Nanobody substitutions against a Buchnera aphidicola BolA/IbaG protein

The nanobody covers several strands and a neighbouring helix of a BolA/IbaG family iron-sulfur metabolism protein from Buchnera aphidicola, a surface where lysines mingle with hydrophobic side chains. All structures and binding effects described here are computed, not measured.

Target sequence: MIIESIKNLLKNSLSLKKVKVKGDNYYIEIIAIDDIFQNKSEVEKQKMIYSKLMDYISNKTIHSVSIKTYSLKEWENNKKLLLKNQ

Starting nanobody: EVQLQASGGGLVQPGGSLRLSCAASGIPVDEYIMSWYRQAPGKQREVVATIMIFGDTVYQDSVEGRFTISRDMAKNTVYLQMNSLKPEDTAVYFCNALGTFRGRRNYWGQGTQVTVSS

A model of the two together, with the target as the first chain:
């Protein structure tokens, strides 16, 4: 319930190509992929996601969140590195 | 309580096909990077095929075009379809789940033997 609400919020407000959200009412984990993250610092990417979740955090619907963001290029490179490091 | 149950290995002639299955319990397969590894006698374990959390796939050059990794979300199972098998594909094949979320661990299944011989 909260998981799907957060997923829909992020997809709708940031138009993200791909997002997965998991966890419970206490701890939420997010992985998001979109080119809006290209050429941005980690701090800036975190703020883009956090800014959309401020109401959930401030009203104590969720306690904490872990966020991982990738541009499409970063995601493709991650796949290639996975195979090369084997 | 996490278990990865690999099966489907066997003895097959060159040019034959096998389908390996990795039935997962305790984890959803689309929340982990799921891979098939193989280890031939006297060699190091190597990654063969990987399916990422969003469903995109990556293959070792030597098996691309012959092997296909897939998953069935209803059965929480990952498959490796192996076609046009060669003697050099002989190995013990292992299923692996690599965590992408905080608190996730790296899990290994028990191996299943694939032998390609005349």
């Amino acid at each position: 319930m909260i998981i799907e609400s957060i997923k829909n919020l992020l997809k709708n407000s940031l138009s993200l190509k791909k997002v997965k959200v998991k966890g419970d009412n206490y701890y939420i984990e997010i992985i998001a992929i979109d080119d809006i993250f290209q050429n941005k610092s980690e701090v800036e990417k975190q703020k883009m996601i956090y800014s959309k979740l401020m109401d959930y955090i401030s009203n104590k619907t969720i306690h904490s969140v872990s966020i991982k963001t990738y541009s499409l290029k970063e995601w493709e490179n991650n796949k290639k590195l996975l195979l090369k490091n084997q | 309580e996490v278990q990865l149950q690999a099966s489907g290995g066997g003895l097959v002639q060159p040019g034959g096909s096998l389908r390996l299955s990795c039935a997962a319990s305790g984890i959803p397969v689309d929340e982990y990077i799921m891979s098939w590894y193989r280890q031939a006698p006297g060699k190091q374990r190597e990654v063969v095929a990987t399916i990422m959390i969003f469903g995109d796939t990556v293959y070792q050059d030597s098996v691309e075009g012959r092997f296909t990794i897939s998953r069935d979300m209803a059965k929480n199972t990952v498959y490796l379809q192996m076609n046009s098998l060669k003697p050099e594909d002989t190995a013990v094949y292992f299923c692996n789940a690599l965590g992408t979320f905080r608190g996730r661990r790296n899990y290994w299944g028990q191996g299943t033997q694939v032998t390609v011989s005349s």

Numbering runs sequentially along each chain, without an antibody scheme. Residues belong to the binder unless marked as the target's. Each variant derives from the parent sequence, the best design so far.

(1) D56F and R102W replace a CDR2 aspartate that bonds to target W75 and K79 and a CDR3 arginine that hydrogen-bonds to target Y27 and E29. In a word, the prediction is worse. No reliable pose emerges, possibly because aromatic rings cannot reproduce the polar side-chain bonds.

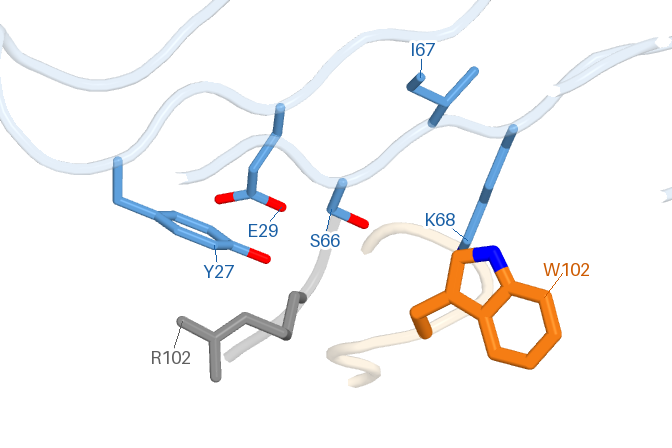
R102W overlaid on the earlier pose near target Y27 and E29, with the old side chain gray, the new one orange and target residues blue. Throughout, dashed lines are the polar contacts of just the one model drawn; some don't hold up in repeat predictions, and the text doesn't count them.

(2) D30N and F101D alter a salt bridge to target K20 and a ring lying against target K22, E29 and I31. With both applied, predicted binding is reduced. The binder's placement is uncertain; a lost charge pair or a new carboxylate near target E29 could be responsible.

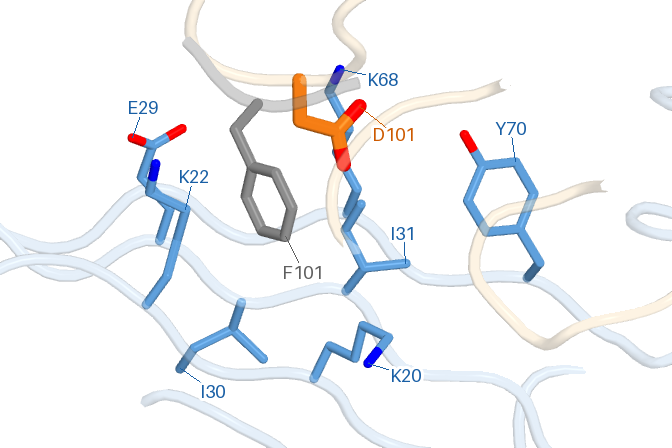
F101D overlaid on the earlier pose near target K22, E29 and I31.

(3) F54V and F101H change that same ring and F54, which nestles among target K18, V19, K20, I31, I33 and W75. Relative to the parent sequence, the modelled interaction is weaker. No dependable pose results, perhaps because both replacements offer less hydrophobic surface.

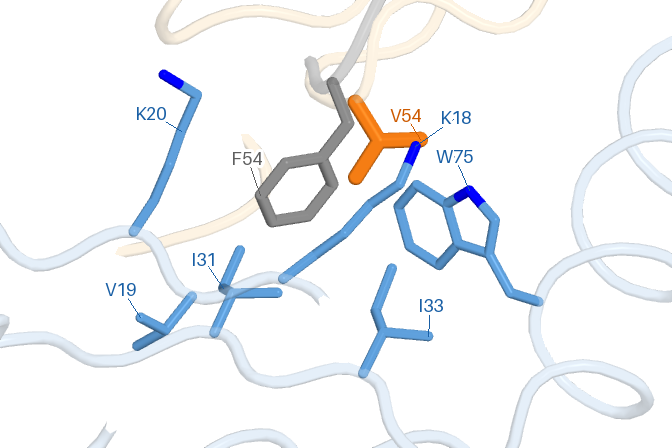
F54V overlaid on the earlier pose near target I31, I33 and W75.

(4) Y59T shortens a CDR2 residue that only grazes target L83. The variant is predicted to bind better and becomes the parent sequence. T59 remains just as peripheral, and Y37 loses its hydrogen bond to target Q86, so the contacts do not explain the gain.

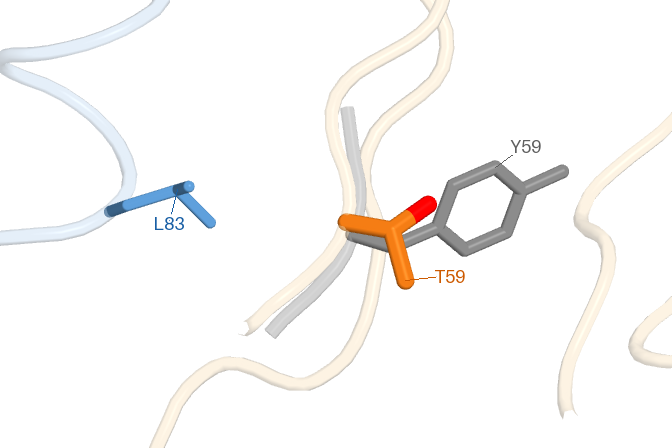
Y59T beside target L83.

(5) R104D reverses the charge of a CDR3 residue with no lasting target contact. Predicted affinity is about unchanged, and the parent sequence stands. D104 forms a salt bridge with target K22, whose benefit may be offset by the cost of shedding water.

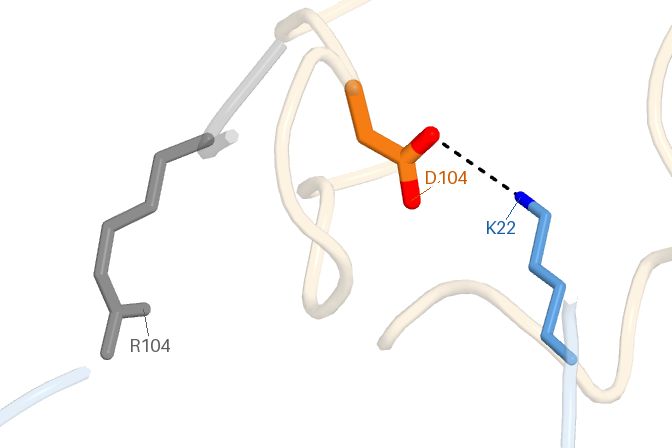
R104D near target K22, with the old binder overlaid on the new pose.

(6) D56Q replaces the aspartate that hydrogen-bonds to target W75 and pairs with target K79, close to the acidic target E76. The predicted result, in short, is far worse. The binder has no well-defined placement, suggesting that aspartate's charge and short reach matter more than any repulsion from target E76.

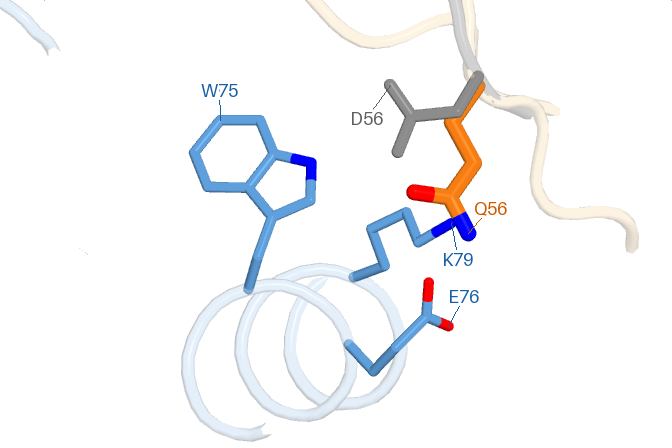
D56Q overlaid on the earlier pose near target W75, E76 and K79.

(7) F54Y adds a hydroxyl to the ring beside target I31, I33 and W75, while R102N replaces an arginine now salt-bridged to target E29. With these applied, binding is expected to fall sharply. The pose is unresolved; burying a hydroxyl and removing a charge pair could each be costly.

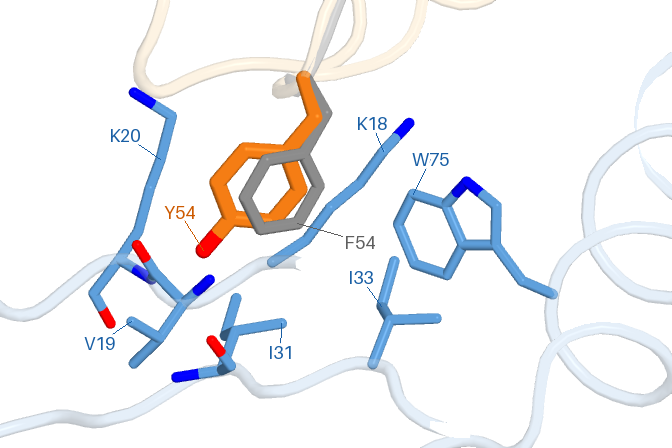
F54Y overlaid on the earlier pose near target I31, I33 and W75.

(8) I33L changes a CDR1 contact with target L82, and R102N again replaces the partner of target E29. Compared with the parent sequence, the computed interaction is weaker. L33 still meets target L82, N102 hydrogen-bonds to target Y27, E29 and S66, and Y37 regains its bond to target Q86. These bonds apparently fail to compensate for the lost charge or the reshaped residue 33.

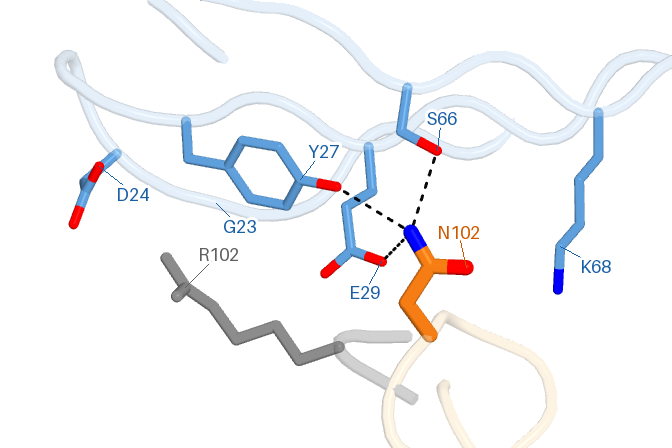
R102N with target Y27, E29 and S66.

(9) V58F enlarges a residue resting on target K79 and L83, and R102I removes the charge facing target E29. This is predicted to be a much poorer binder. No trustworthy pose is found, which could reflect crowding against the helix, the missing salt bridge or both.

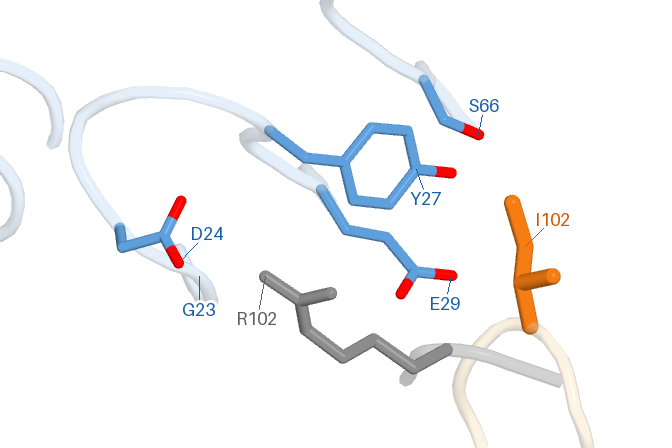
R102I with target Y27, E29 and S66.

(10) F54Q and R102Y replace the ring against target I31, I33 and W75 and the arginine paired with target E29. Predicted affinity is greatly reduced. New contacts cannot be assigned, but polar glutamine seems poorly suited to the hydrophobic patch.

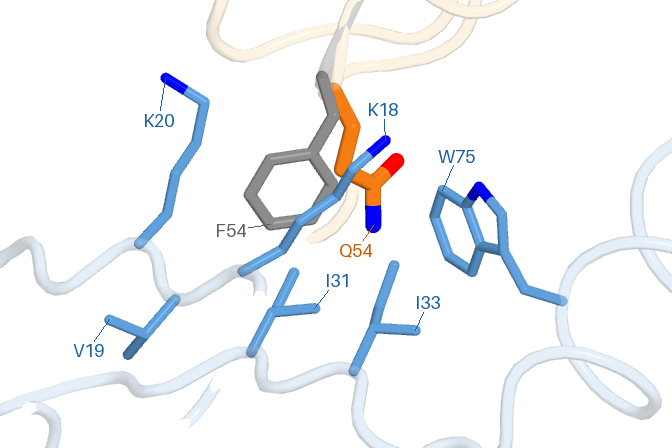
F54Q overlaid on the earlier pose near target I31, I33 and W75.

(11) T50I changes a CDR2 threonine that brushes target L82, while R102F replaces the arginine at target E29. In brief, the prediction is far better, and both substitutions are carried forward. I50 lies against target L82 and L83; F102 rests on target Y27 and E29 and keeps the backbone hydrogen bond to the latter. Added nonpolar packing probably helps, although the two contributions cannot be separated.

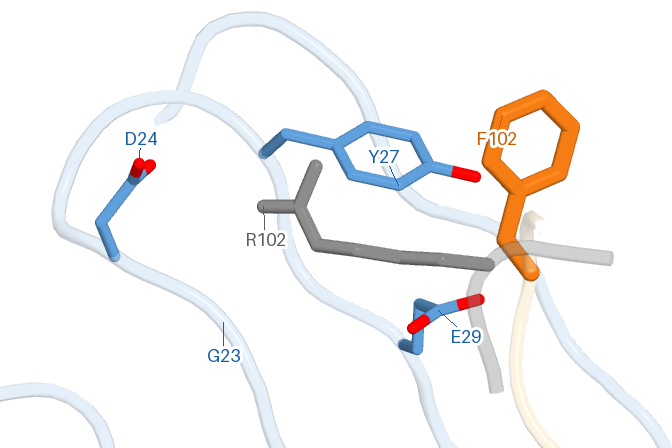
R102F with target Y27 and E29.

(12) I33P replaces a contact with target L82, and R104D changes a residue with no stable partner. With both applied, modelled binding is enhanced, and they join the parent sequence. Neither new residue holds a target contact, but L98 now reaches target L82, and F101 trades target K22 and E29 for target Y70 and W75. The benefit may therefore be indirect, arising from rearranged loops.

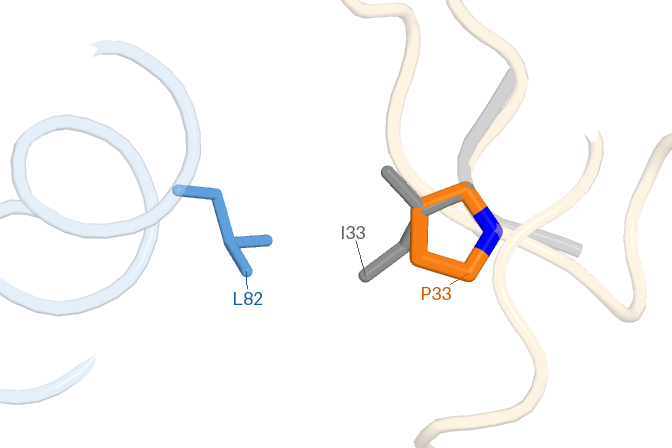
I33P near target L82.

(13) F101L replaces the ring on target I31, Y70 and W75, and F102I the ring now on target K20, K22, E29 and I31. Against the parent sequence, the predicted interaction is much weaker. L101 only skims target G23, Y27 and E29, and I102 has no persistent contact. Despite new backbone hydrogen bonds from CDR1, E31 loses its salt bridge and F54 and L98 each lose a packing contact, suggesting that the rings help seat the wider interface.

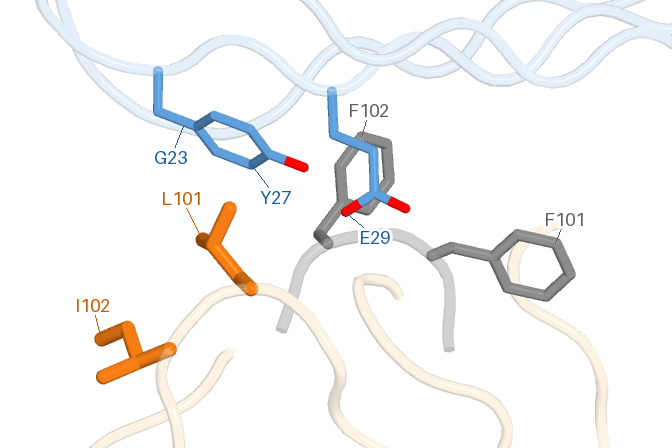
F101L and F102I near target G23, Y27 and E29, with the old binder overlaid on the new pose.

(14) I50T restores threonine at the contact with target L82 and L83, while I53A trims a side chain touching target K20, I31 and W75. The variant is expected to bind far less well. It has no reliable pose, plausibly because hydrophobic bulk is withdrawn from helix and strands at once.

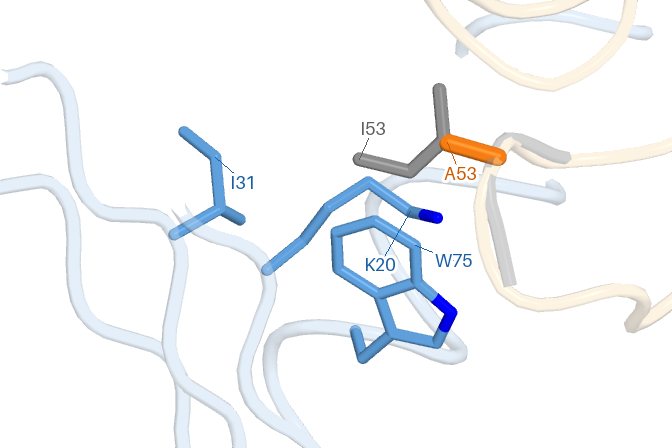
I53A overlaid on the earlier pose near target K20, I31 and W75.

(15) F54I and F102Y alter two rings that both contact target K20 and I31. Computed affinity drops steeply. The binding geometry is uncertain; branched isoleucine may fit badly where a flat ring lay, or the tyrosine hydroxyl may lack a partner.

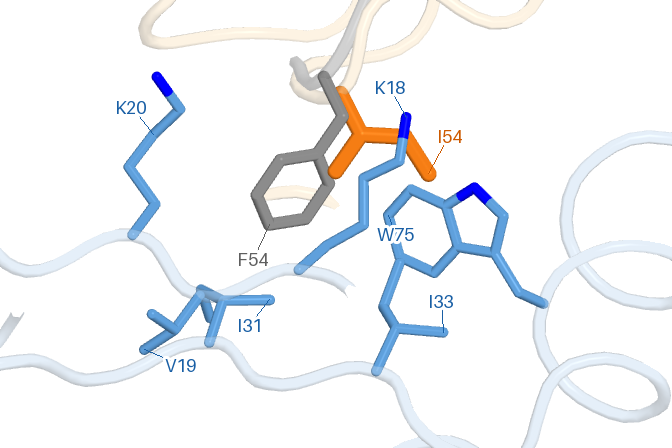
F54I overlaid on the earlier pose near target K20, I31 and W75.

(16) F54I recurs at the patch around target I31, now with L98G, which removes a side chain touching target L82. Put simply, the prediction is far worse. No clear pose emerges, and both reduced packing and a more flexible CDR3 are plausible causes.

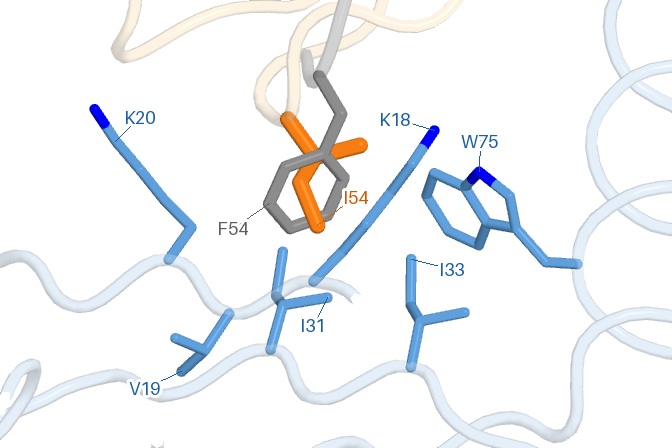
F54I with target I31, I33 and W75.

(17) F101G and F102G remove the two CDR3 rings that cover target I31 and its neighbours. With both applied, predicted binding is greatly diminished. Neither glycine keeps hold of the target, and E31 exchanges its salt bridge to target K22 for a backbone hydrogen bond. Lost packing and a looser loop probably contribute.

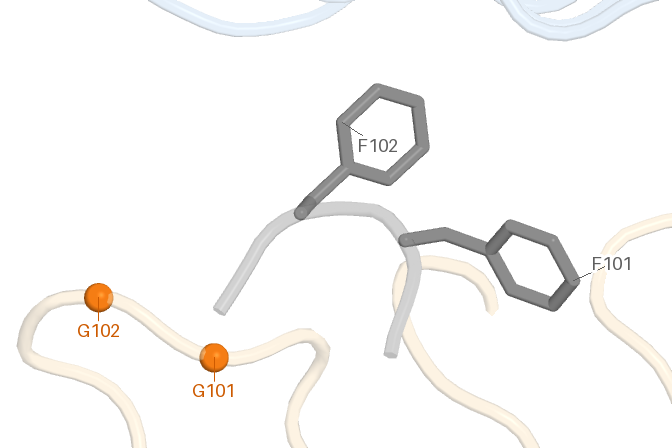
F101G and F102G, with the old binder overlaid on the new pose and no target residue close enough to draw.

The best design is variant 12, which carries I33P, T50I, Y59T, R102F and R104D. Its interface is confidently modelled, and it is predicted to bind far better than the starting nanobody.

Final sequence: EVQLQASGGGLVQPGGSLRLSCAASGIPVDEYPMSWYRQAPGKQREVVAIIMIFGDTVTQDSVEGRFTISRDMAKNTVYLQMNSLKPEDTAVYFCNALGTFFGDRNYWGQGTQVTVSS

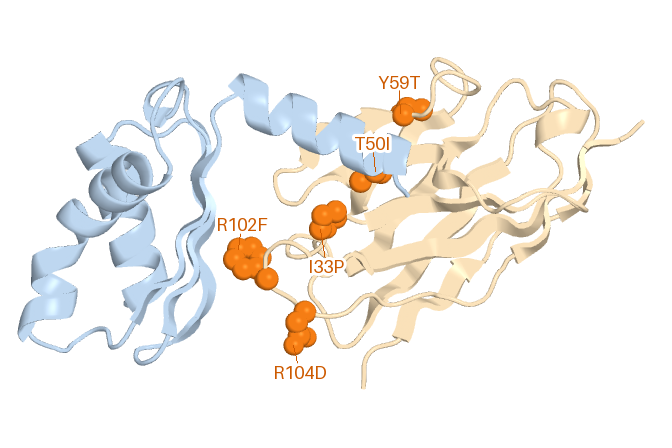
The final complex, with the target pale blue, the binder pale orange and side chains that differ from the start as orange spheres.

The predictions favor a hydrophobic centre edged by acidic residues. Phenylalanines at 54, 101 and 102, together with I53, cover the area around target I31 and W75, while nonpolar I50, M52, V58 and L98 line the target helix. D30, E31 and D56 pair with target K20, K22 and K79, respectively. Of all these positions, only 56 is tested alone, and it strongly prefers aspartate to glutamine.

The predictions argue against neutralizing D56, trimming the aliphatic contacts, or exchanging the phenylalanines for smaller or more polar residues. Every variant that replaces F54 fares worse, though each also carries a second substitution. Extra hydrogen bonds or salt bridges do not guarantee a predicted gain, whereas positions with little direct contact, such as 59, can still offer one.